Scientist: A histidine flanked by arginines sits on a helix of our target, the putative HTH-type transcriptional regulator YusO. The binder is a nanobody, numbered sequentially rather than by an antibody scheme.

The target sequence is: MTAPDADGLLAEQLLRLTRRVHRIQKHHLLQSGLDITPAQSRLLRTLTHYDAPPRMADLAERLEVVPRAVTTLVDGLEASGRVRRVPDPTNRRVIRIEVTDEGRKVLEELHRARRSAAEEILSPLSDGQREILGGLLDTLVDGPPGAERAC

The starting nanobody is: QVQLVESGGGLVQAGGSLRLSCAASGFTAGSYTMAWFRRAPGKEREFVAAITGVDYMKFYTDSVKGRFTISRDHAKNTVSLQMNSLRPEDTAVYYCAASRDFSFAFSEEDFDYWGQGTRVTVSA

Folding the sequences together gives this model.
């Protein structure tokens, strides 16, 4: 009886943890007092994953949204001084999106909120339990796709 | 005890590439912001690049954007700096640094641990 339900229970627990992570992160963001939407915060953070300021088209592709959606988000972030449009140094017809100093301050607060949410979730666990969980999460997150090519 | 050991420096001609590596011991680098700084002859040490521990956010000084790439290897507890399209003005001693706190100003005083440095010389 419990064995078949154990697999279903674990999957449900994983989904429930995901929803709890999201809720706690949202709560910390709201408490920060930042006037920023979740979509704007995602775009702002995505900019930091590029080695050089990306084009609008690069962001649309990476975020998997239509170009108009990116334009709307960039307009809002630019209006609040968090990003700016800059011309490409080698082709001035190409516009790239760059994080400003104010945008960096917002990113710092967003990063702190995400870390605080993670610590809140982990707080009931002992150091030993955290070590075990870390190993399991590495397997779940970094497990090689190629290992699934069993013959 | 925390140690940071840089490697990969050397002599290279302008336009060439080098890959620096920083091995961390005595702590899990994934919990820290890791950064590269450099000191050119006769100049003050300056920020080059950083990568945060959890979100892997990357930050670069303007003069290296598009040419340098910072990356992290959790399994090896290392951080690397891929330096492409090198210029003579990139000649410097490069230092690996780590900070528990995160301020995205990336000043020297924000970093608690430092390596000994690895020399990079870019000849014309």
């Amino acid at each position: 009886m419990t064995a078949p339900d154990a697999d279903g229970l674990l999957a449900e627990q994983l989904l429930r943890l995901t929803r709890r992570v999201h809720r706690i992160q949202k709560h910390h963001l709201l408490q920060s007092g930042l006037d920023i939407t979740p979509a704007q915060s995602r775009l702002l953070r995505t900019l930091t994953h590029y080695d050089a300021p990306p084009r609008m088209a690069d962001l649309a592709e990476r975020l998997e949204v239509v170009p108009r959606a990116v334009t709307t988000l960039v307009d809002g972030l630019e209006a609040s001084g968090r990003v700016r449009r800059v011309p490409d140094p080698t082709n001035r017809r190409v516009i790239r999106i760059e994080v400003t100093d104010e945008g960096r301050k917002v990113l710092e607060e967003l990063h702190r909120a995400r870390r605080s949410a993670a610590e809140e979730i982990l707080s009931p666990l002992s150091d030993g339990q955290r070590e075990i969980l870390g190993g399991l999460l590495d397997t779940l997150v970094d497990g090689p796709p190629g290992a699934e090519r069993a013959c | 005890q925390v140690q940071l050991v840089e490697s990969g420096g050397g002599l290279v001609q302008a336009g060439g590439s080098l890959r620096l590596s920083c091995a961390a011991s005595g702590f899990t680098a994934g919990s820290y912001t890791m950064a590269w700084f450099r000191r050119a002859p006769g100049k003050e040490r300056e920020f080059v690049a950083a990568i945060t521990g959890v979100d892997y956010m990357k930050f670069y000084t303007d003069s290296v954007k598009g040419r340098f790439t910072i990356s992290r290897d959790h399994a090896k507890n290392t951080v690397s700096l891929q330096m492409n399209s090198l210029r003579p003005e990139d000649t410097a001693v490069y230092y690996c640094a780590a900070s528990r706190d995160f301020s995205f100003a990336f000043s020297e005083e924000d970093f608690d641990y430092w390596g000994q440095g690895t020399r990079v010389t870019v000849s014309a």

Colleague: Every structure and effect on binding here is a computed estimate, plausible perhaps, but not measured.

Scientist: Is the variant with Y56R in CDR2 and F102L in CDR3 predicted to bind better than the start?

Colleague: No, it is predicted to be worse. Two aromatic rings give way to a positive charge and a smaller hydrophobe. Neither design is placed reliably on the target, so contacts offer no explanation.

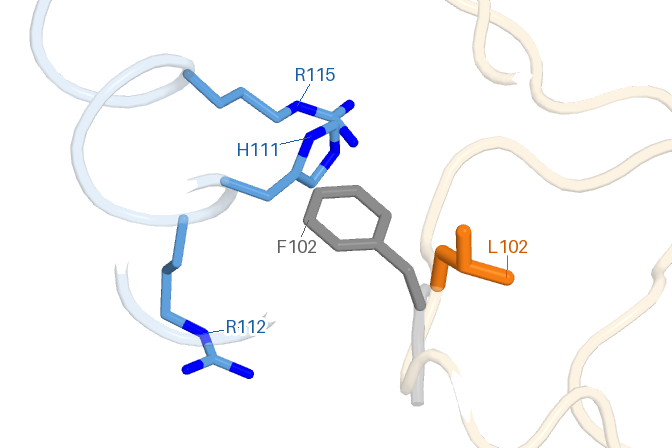
F102L near target His111, Arg112 and Arg115, with the old side chain gray, the new one orange and target residues blue. Only one of the repeated predictions is pictured each time, with dashes for its possible hydrogen bonds; only those that persist from model to model count as bonds in the text.

Scientist: Is binding worse or better with K58G in CDR2 and F104L in CDR3?

Colleague: Worse, as modelled. The binder loses a charged side chain and a ring together, and its position remains uncertain, so neither loss can be singled out.

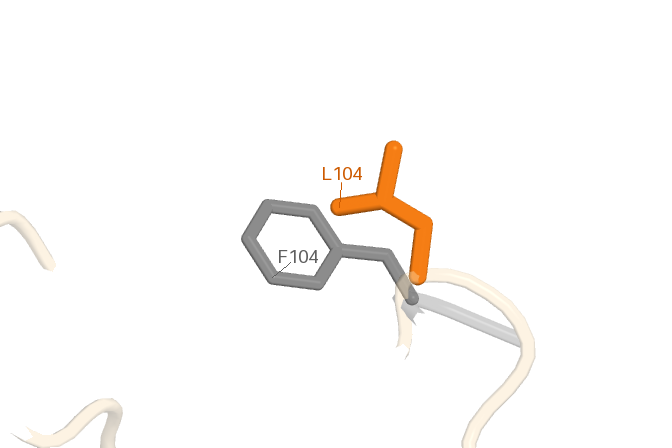
F104L, with the old binder laid onto the new pose and no target residue near enough to draw.

Scientist: The variant with D55E in CDR2 and F106W in CDR3 binds about as well as the start. True or false?

Colleague: False; predicted binding is worse. The acid lengthens and the aromatic grows, but there is no dependable structure to interpret.

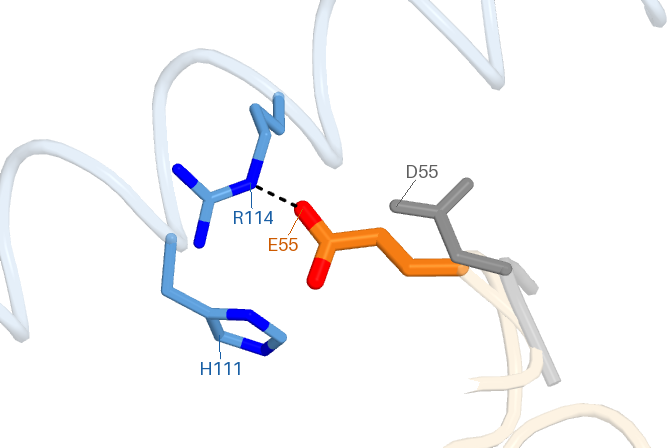
D55E near target His111 and Arg114, with the old binder laid onto the new pose.

Scientist: Does the K58T variant bind more tightly than the start?

Colleague: No, expected binding is weaker. Threonine lacks lysine's reach and charge, though its partners on the target are unresolved.

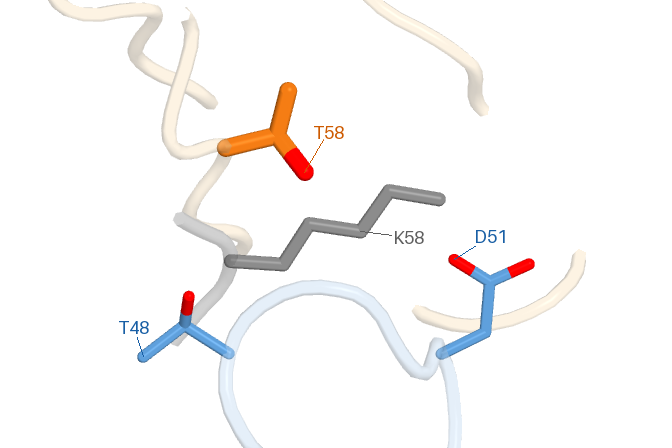
K58T with target Thr48 and Asp51.

Scientist: What is your best estimate for F104Y: does it strengthen, weaken or preserve binding?

Colleague: It weakens it, by this estimate. The ring only gains a hydroxyl, but where that group lands is unclear.

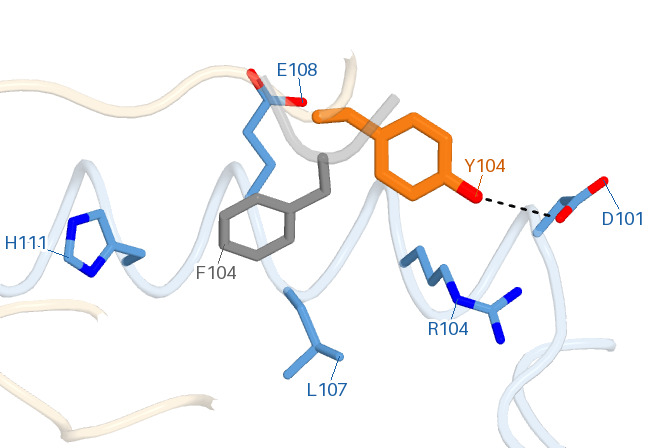
F104Y with target Asp101, Arg104, Leu107, Glu108 and His111.

Scientist: Should F102Y be avoided?

Colleague: Yes, predicted binding drops. This ring also becomes more polar, again with no settled arrangement to explain the result.

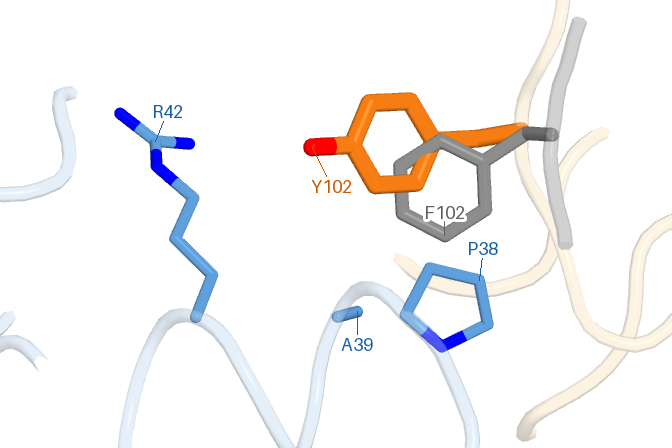
F102Y near target Pro38, Ala39 and Arg42, with the old binder laid onto the new pose.

Scientist: Is F104N predicted to give the better binder?

Colleague: No, it is predicted to be worse. A small amide replaces the hydrophobic ring, and the contacts stay uncertain. The start remains the current lead.

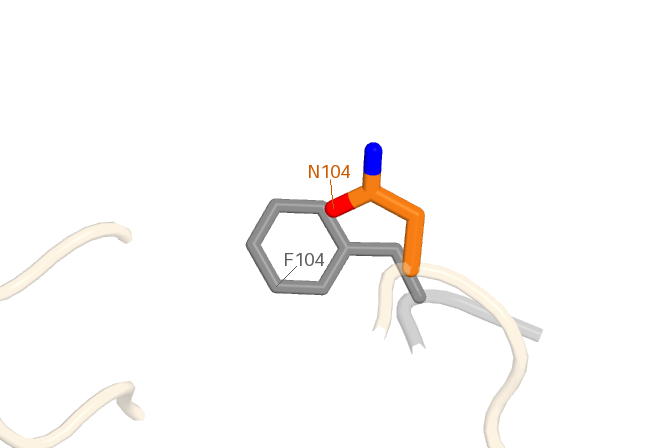
F104N, with the old binder laid onto the new pose and no target residue near enough to draw.

Scientist: Is binding worse or better with S103K in CDR3?

Colleague: Better, in the prediction, and the binder now takes a definite position. Its Lys103 forms a salt bridge with target Glu108, which a short, neutral serine cannot do. That attraction presumably outweighs repulsion from nearby target Arg112. This variant becomes the current lead.

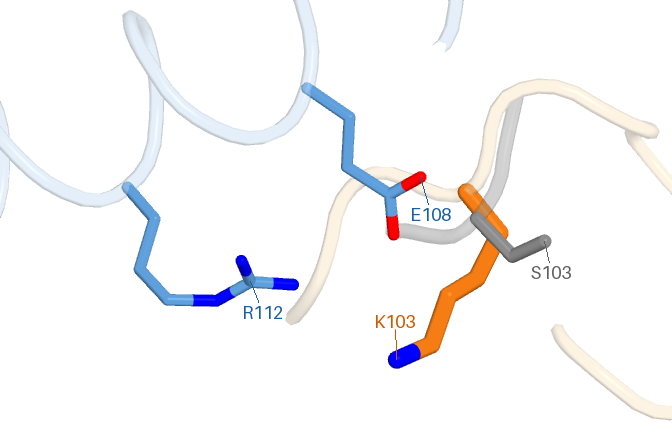
S103K with target Glu108 and Arg112.

Scientist: Adding F104Y to this lead leaves binding about equal. True or false?

Colleague: False; modelled binding is far worse. Binder Phe104 rests against target Arg104 and Lys105, whose long carbon stems can suit a nonpolar ring. With tyrosine, the binder's placement becomes unreliable, perhaps because the hydroxyl is costly to bury.

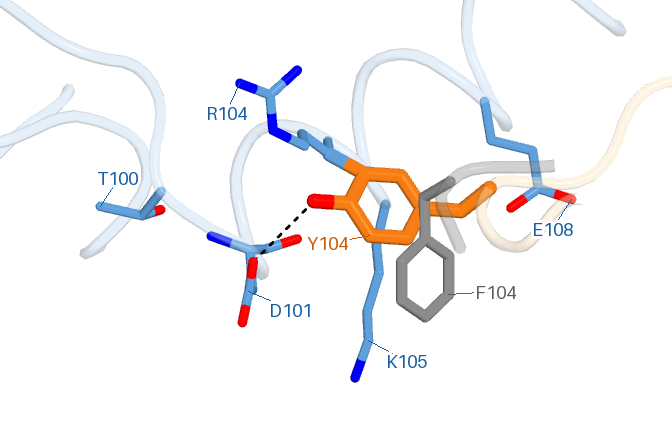
F104Y with target Thr100, Asp101, Arg104, Lys105 and Glu108.

Scientist: Does the F102S variant bind more tightly than the current lead?

Colleague: Yes, far more tightly, by prediction. Binder Phe102 lies against target Leu107, Glu108 and His111, whereas serine makes no lasting contact in this variant. Elsewhere, though, binder Phe104 gains packing against target His111, and binder Val54 against target Arg115. The old ring may have kept its neighbours from seating well. F102S is carried forward.

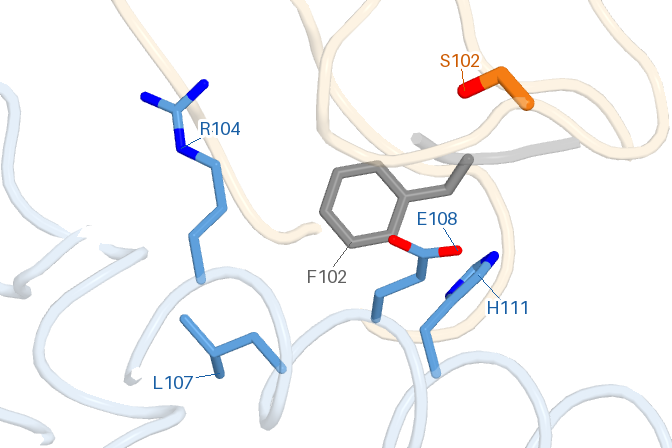
F102S with target Arg104, Leu107, Glu108 and His111.

Scientist: Would you estimate that F104L strengthens, weakens or preserves binding?

Colleague: It weakens it, by this estimate. Binder Phe104 spans target Arg104, Leu107, Glu108 and His111, with backbone hydrogen bonds to that arginine and glutamate. Leucine keeps only the bond to Arg104 and the packing against Leu107 and Glu108. Binder Val54 also loses target His111, and binder Phe59 loses target Leu107. A broad ring seems to cover this helix face better, so Phe104 stays.

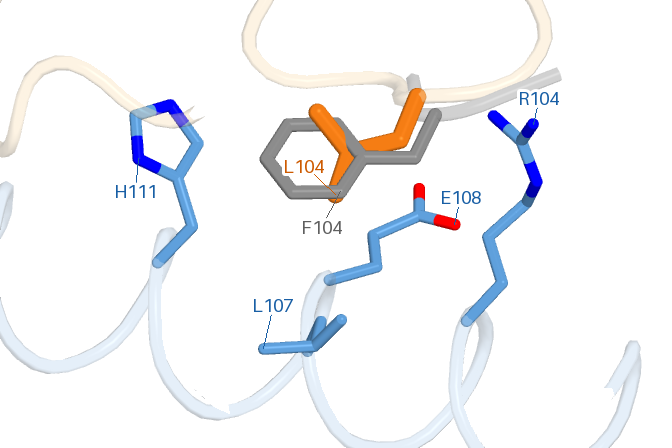
F104L with target Arg104, Leu107, Glu108 and His111.

Scientist: Should the combination of A29S in CDR1 and D55E be avoided?

Colleague: No, it boosts predicted binding. Binder Ala29 has no regular partner, while serine's hydroxyl hydrogen-bonds to target Asp127. Binder Glu55 keeps the aspartate's hydrogen bond to target His111 and its packing and salt bridge with target Arg114, and the longer side chain adds a salt bridge to target Arg45.

The backbone hydrogen bond to target His49 passes from binder position 55 to Tyr56, and binder Met57 loses touch with target Leu107. Both substitutions join the current lead, and neither can take sole credit. The earlier loss with D55E may reflect F106W or the different background.

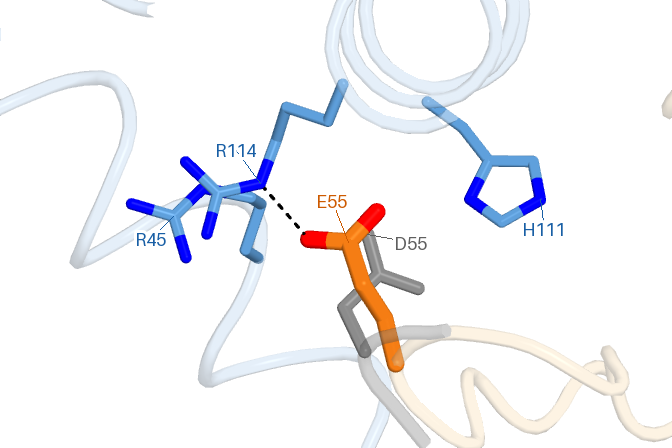
D55E with target Arg45, His111 and Arg114.

Scientist: Is the K58Y variant predicted to be the better binder here?

Colleague: No, it is predicted to be far worse. Binder Lys58 makes a backbone-to-backbone hydrogen bond with target Thr48, leans on target His49 and forms a salt bridge with Asp51 in a target loop. The tyrosine variant finds no convincing fit. Losing the charge is a plausible cause, consistent with the threonine and glycine variants.

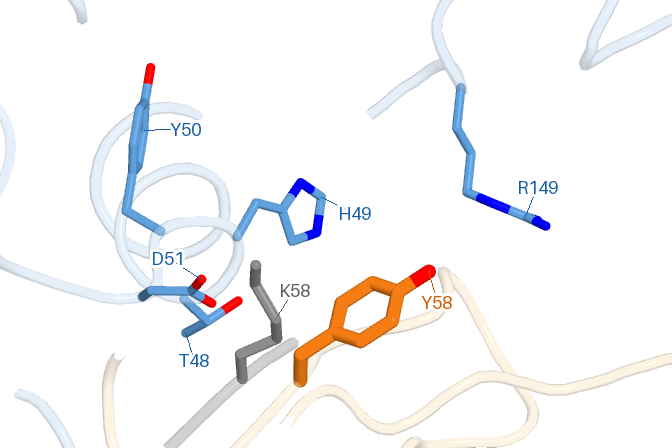
K58Y with target Thr48, His49, Tyr50, Asp51 and Arg149.

Scientist: Is binding worse or better with M57Q in CDR2?

Colleague: Far worse, as computed. Binder Met57 nestles among target Arg45, Thr48 and His111, and with glutamine the complex is no longer well defined. The side chains are similar in length, which suggests that this spot needs methionine's nonpolar character.

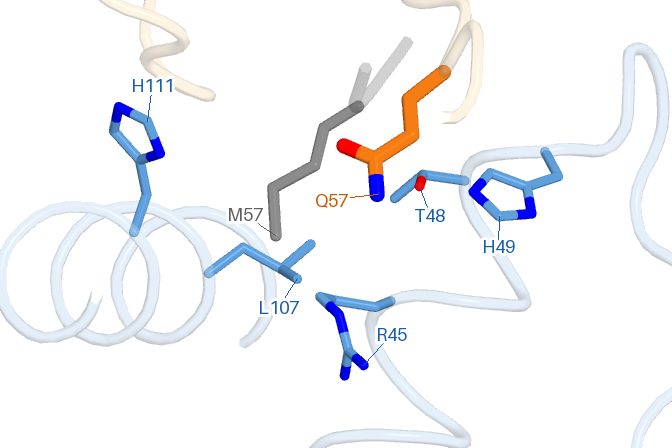
M57Q with target Arg45, Thr48, His49, Leu107 and His111.

Scientist: The variant with S31R in CDR1 and the current lead bind about equally. True or false?

Colleague: False; the variant is predicted to bind far worse. Binder Ser31 only grazes target Arg115. Arginine forms a salt bridge with target Asp138, and binder Ser102 gains packing against target His111. However, that histidine loses its packing with binder Thr52 and Val54 and its hydrogen bond with binder Glu55. The new charge pair apparently comes at the expense of CDR2's fit.

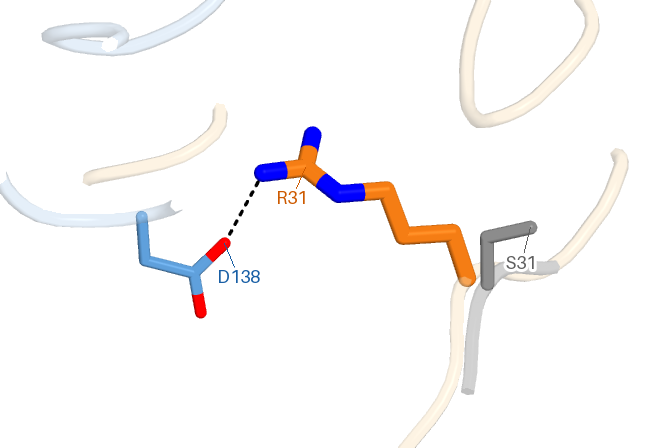
S31R near target Asp138, with the old binder laid onto the new pose.

Scientist: Does the variant with F59Y in CDR2 and S102D bind more tightly than the current lead?

Colleague: No, expected binding is far weaker. In the lead, binder Phe59 sits against target Thr48 and Arg104, and binder Ser102 now hydrogen-bonds to target His111. The variant cannot be placed with any certainty. The added hydroxyl might disturb packing, or the aspartate might be repelled by target Glu108, but their effects cannot be separated.

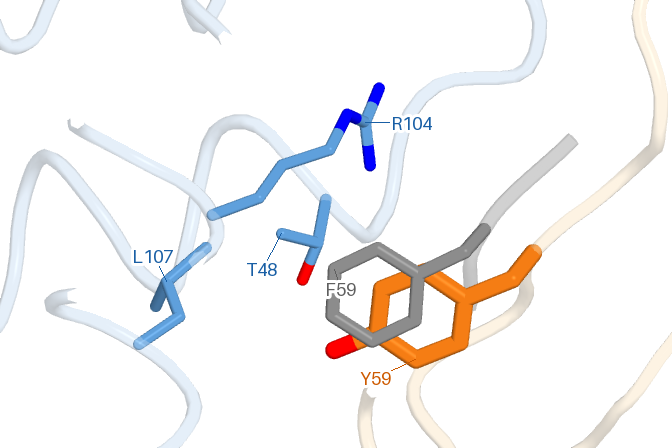
F59Y with target Thr48, Arg104 and Leu107.

Scientist: Which variant ranks highest overall?

Colleague: The one carrying A29S, D55E, F102S and S103K. It is predicted to bind far better than the start, with a confidently modelled interface.

Its sequence is: QVQLVESGGGLVQAGGSLRLSCAASGFTSGSYTMAWFRRAPGKEREFVAAITGVEYMKFYTDSVKGRFTISRDHAKNTVSLQMNSLRPEDTAVYYCAASRDSKFAFSEEDFDYWGQGTRVTVSA

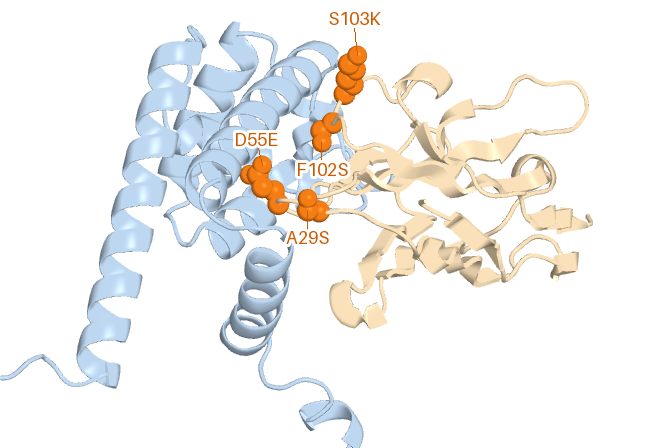
The whole final complex, with the target pale blue, the binder pale orange and side chains that differ from the start as orange spheres.

Scientist: So what does this target want from a binder?

Colleague: The predictions favor surrounding target His111 with binder Thr52, Val54, Glu55, Met57, Ser102 and Phe104. In CDR2, they favor an acid at 55 that reaches target Arg45 and Arg114, a nonpolar side chain at 57, and lysine at 58 facing target Asp51. The binder's framework also hydrogen-bonds to that aspartate through Tyr60, Gly66 and Thr69, while its Ser29 bonds to target Asp127.

In CDR3, they favor a small, neutral residue at 102 and phenylalanine at 104, which joins binder Phe59 and Phe106 around target Arg104. Lysine at 103 helps predicted binding when introduced, although its salt bridge is not among the final contacts.

They argue against tyrosine, leucine or asparagine at binder position 104, a polar amide at 57, losing the charge at 58, and arginine at 31. An extra contact appears to be a poor trade when it loosens the fit around the target's histidine.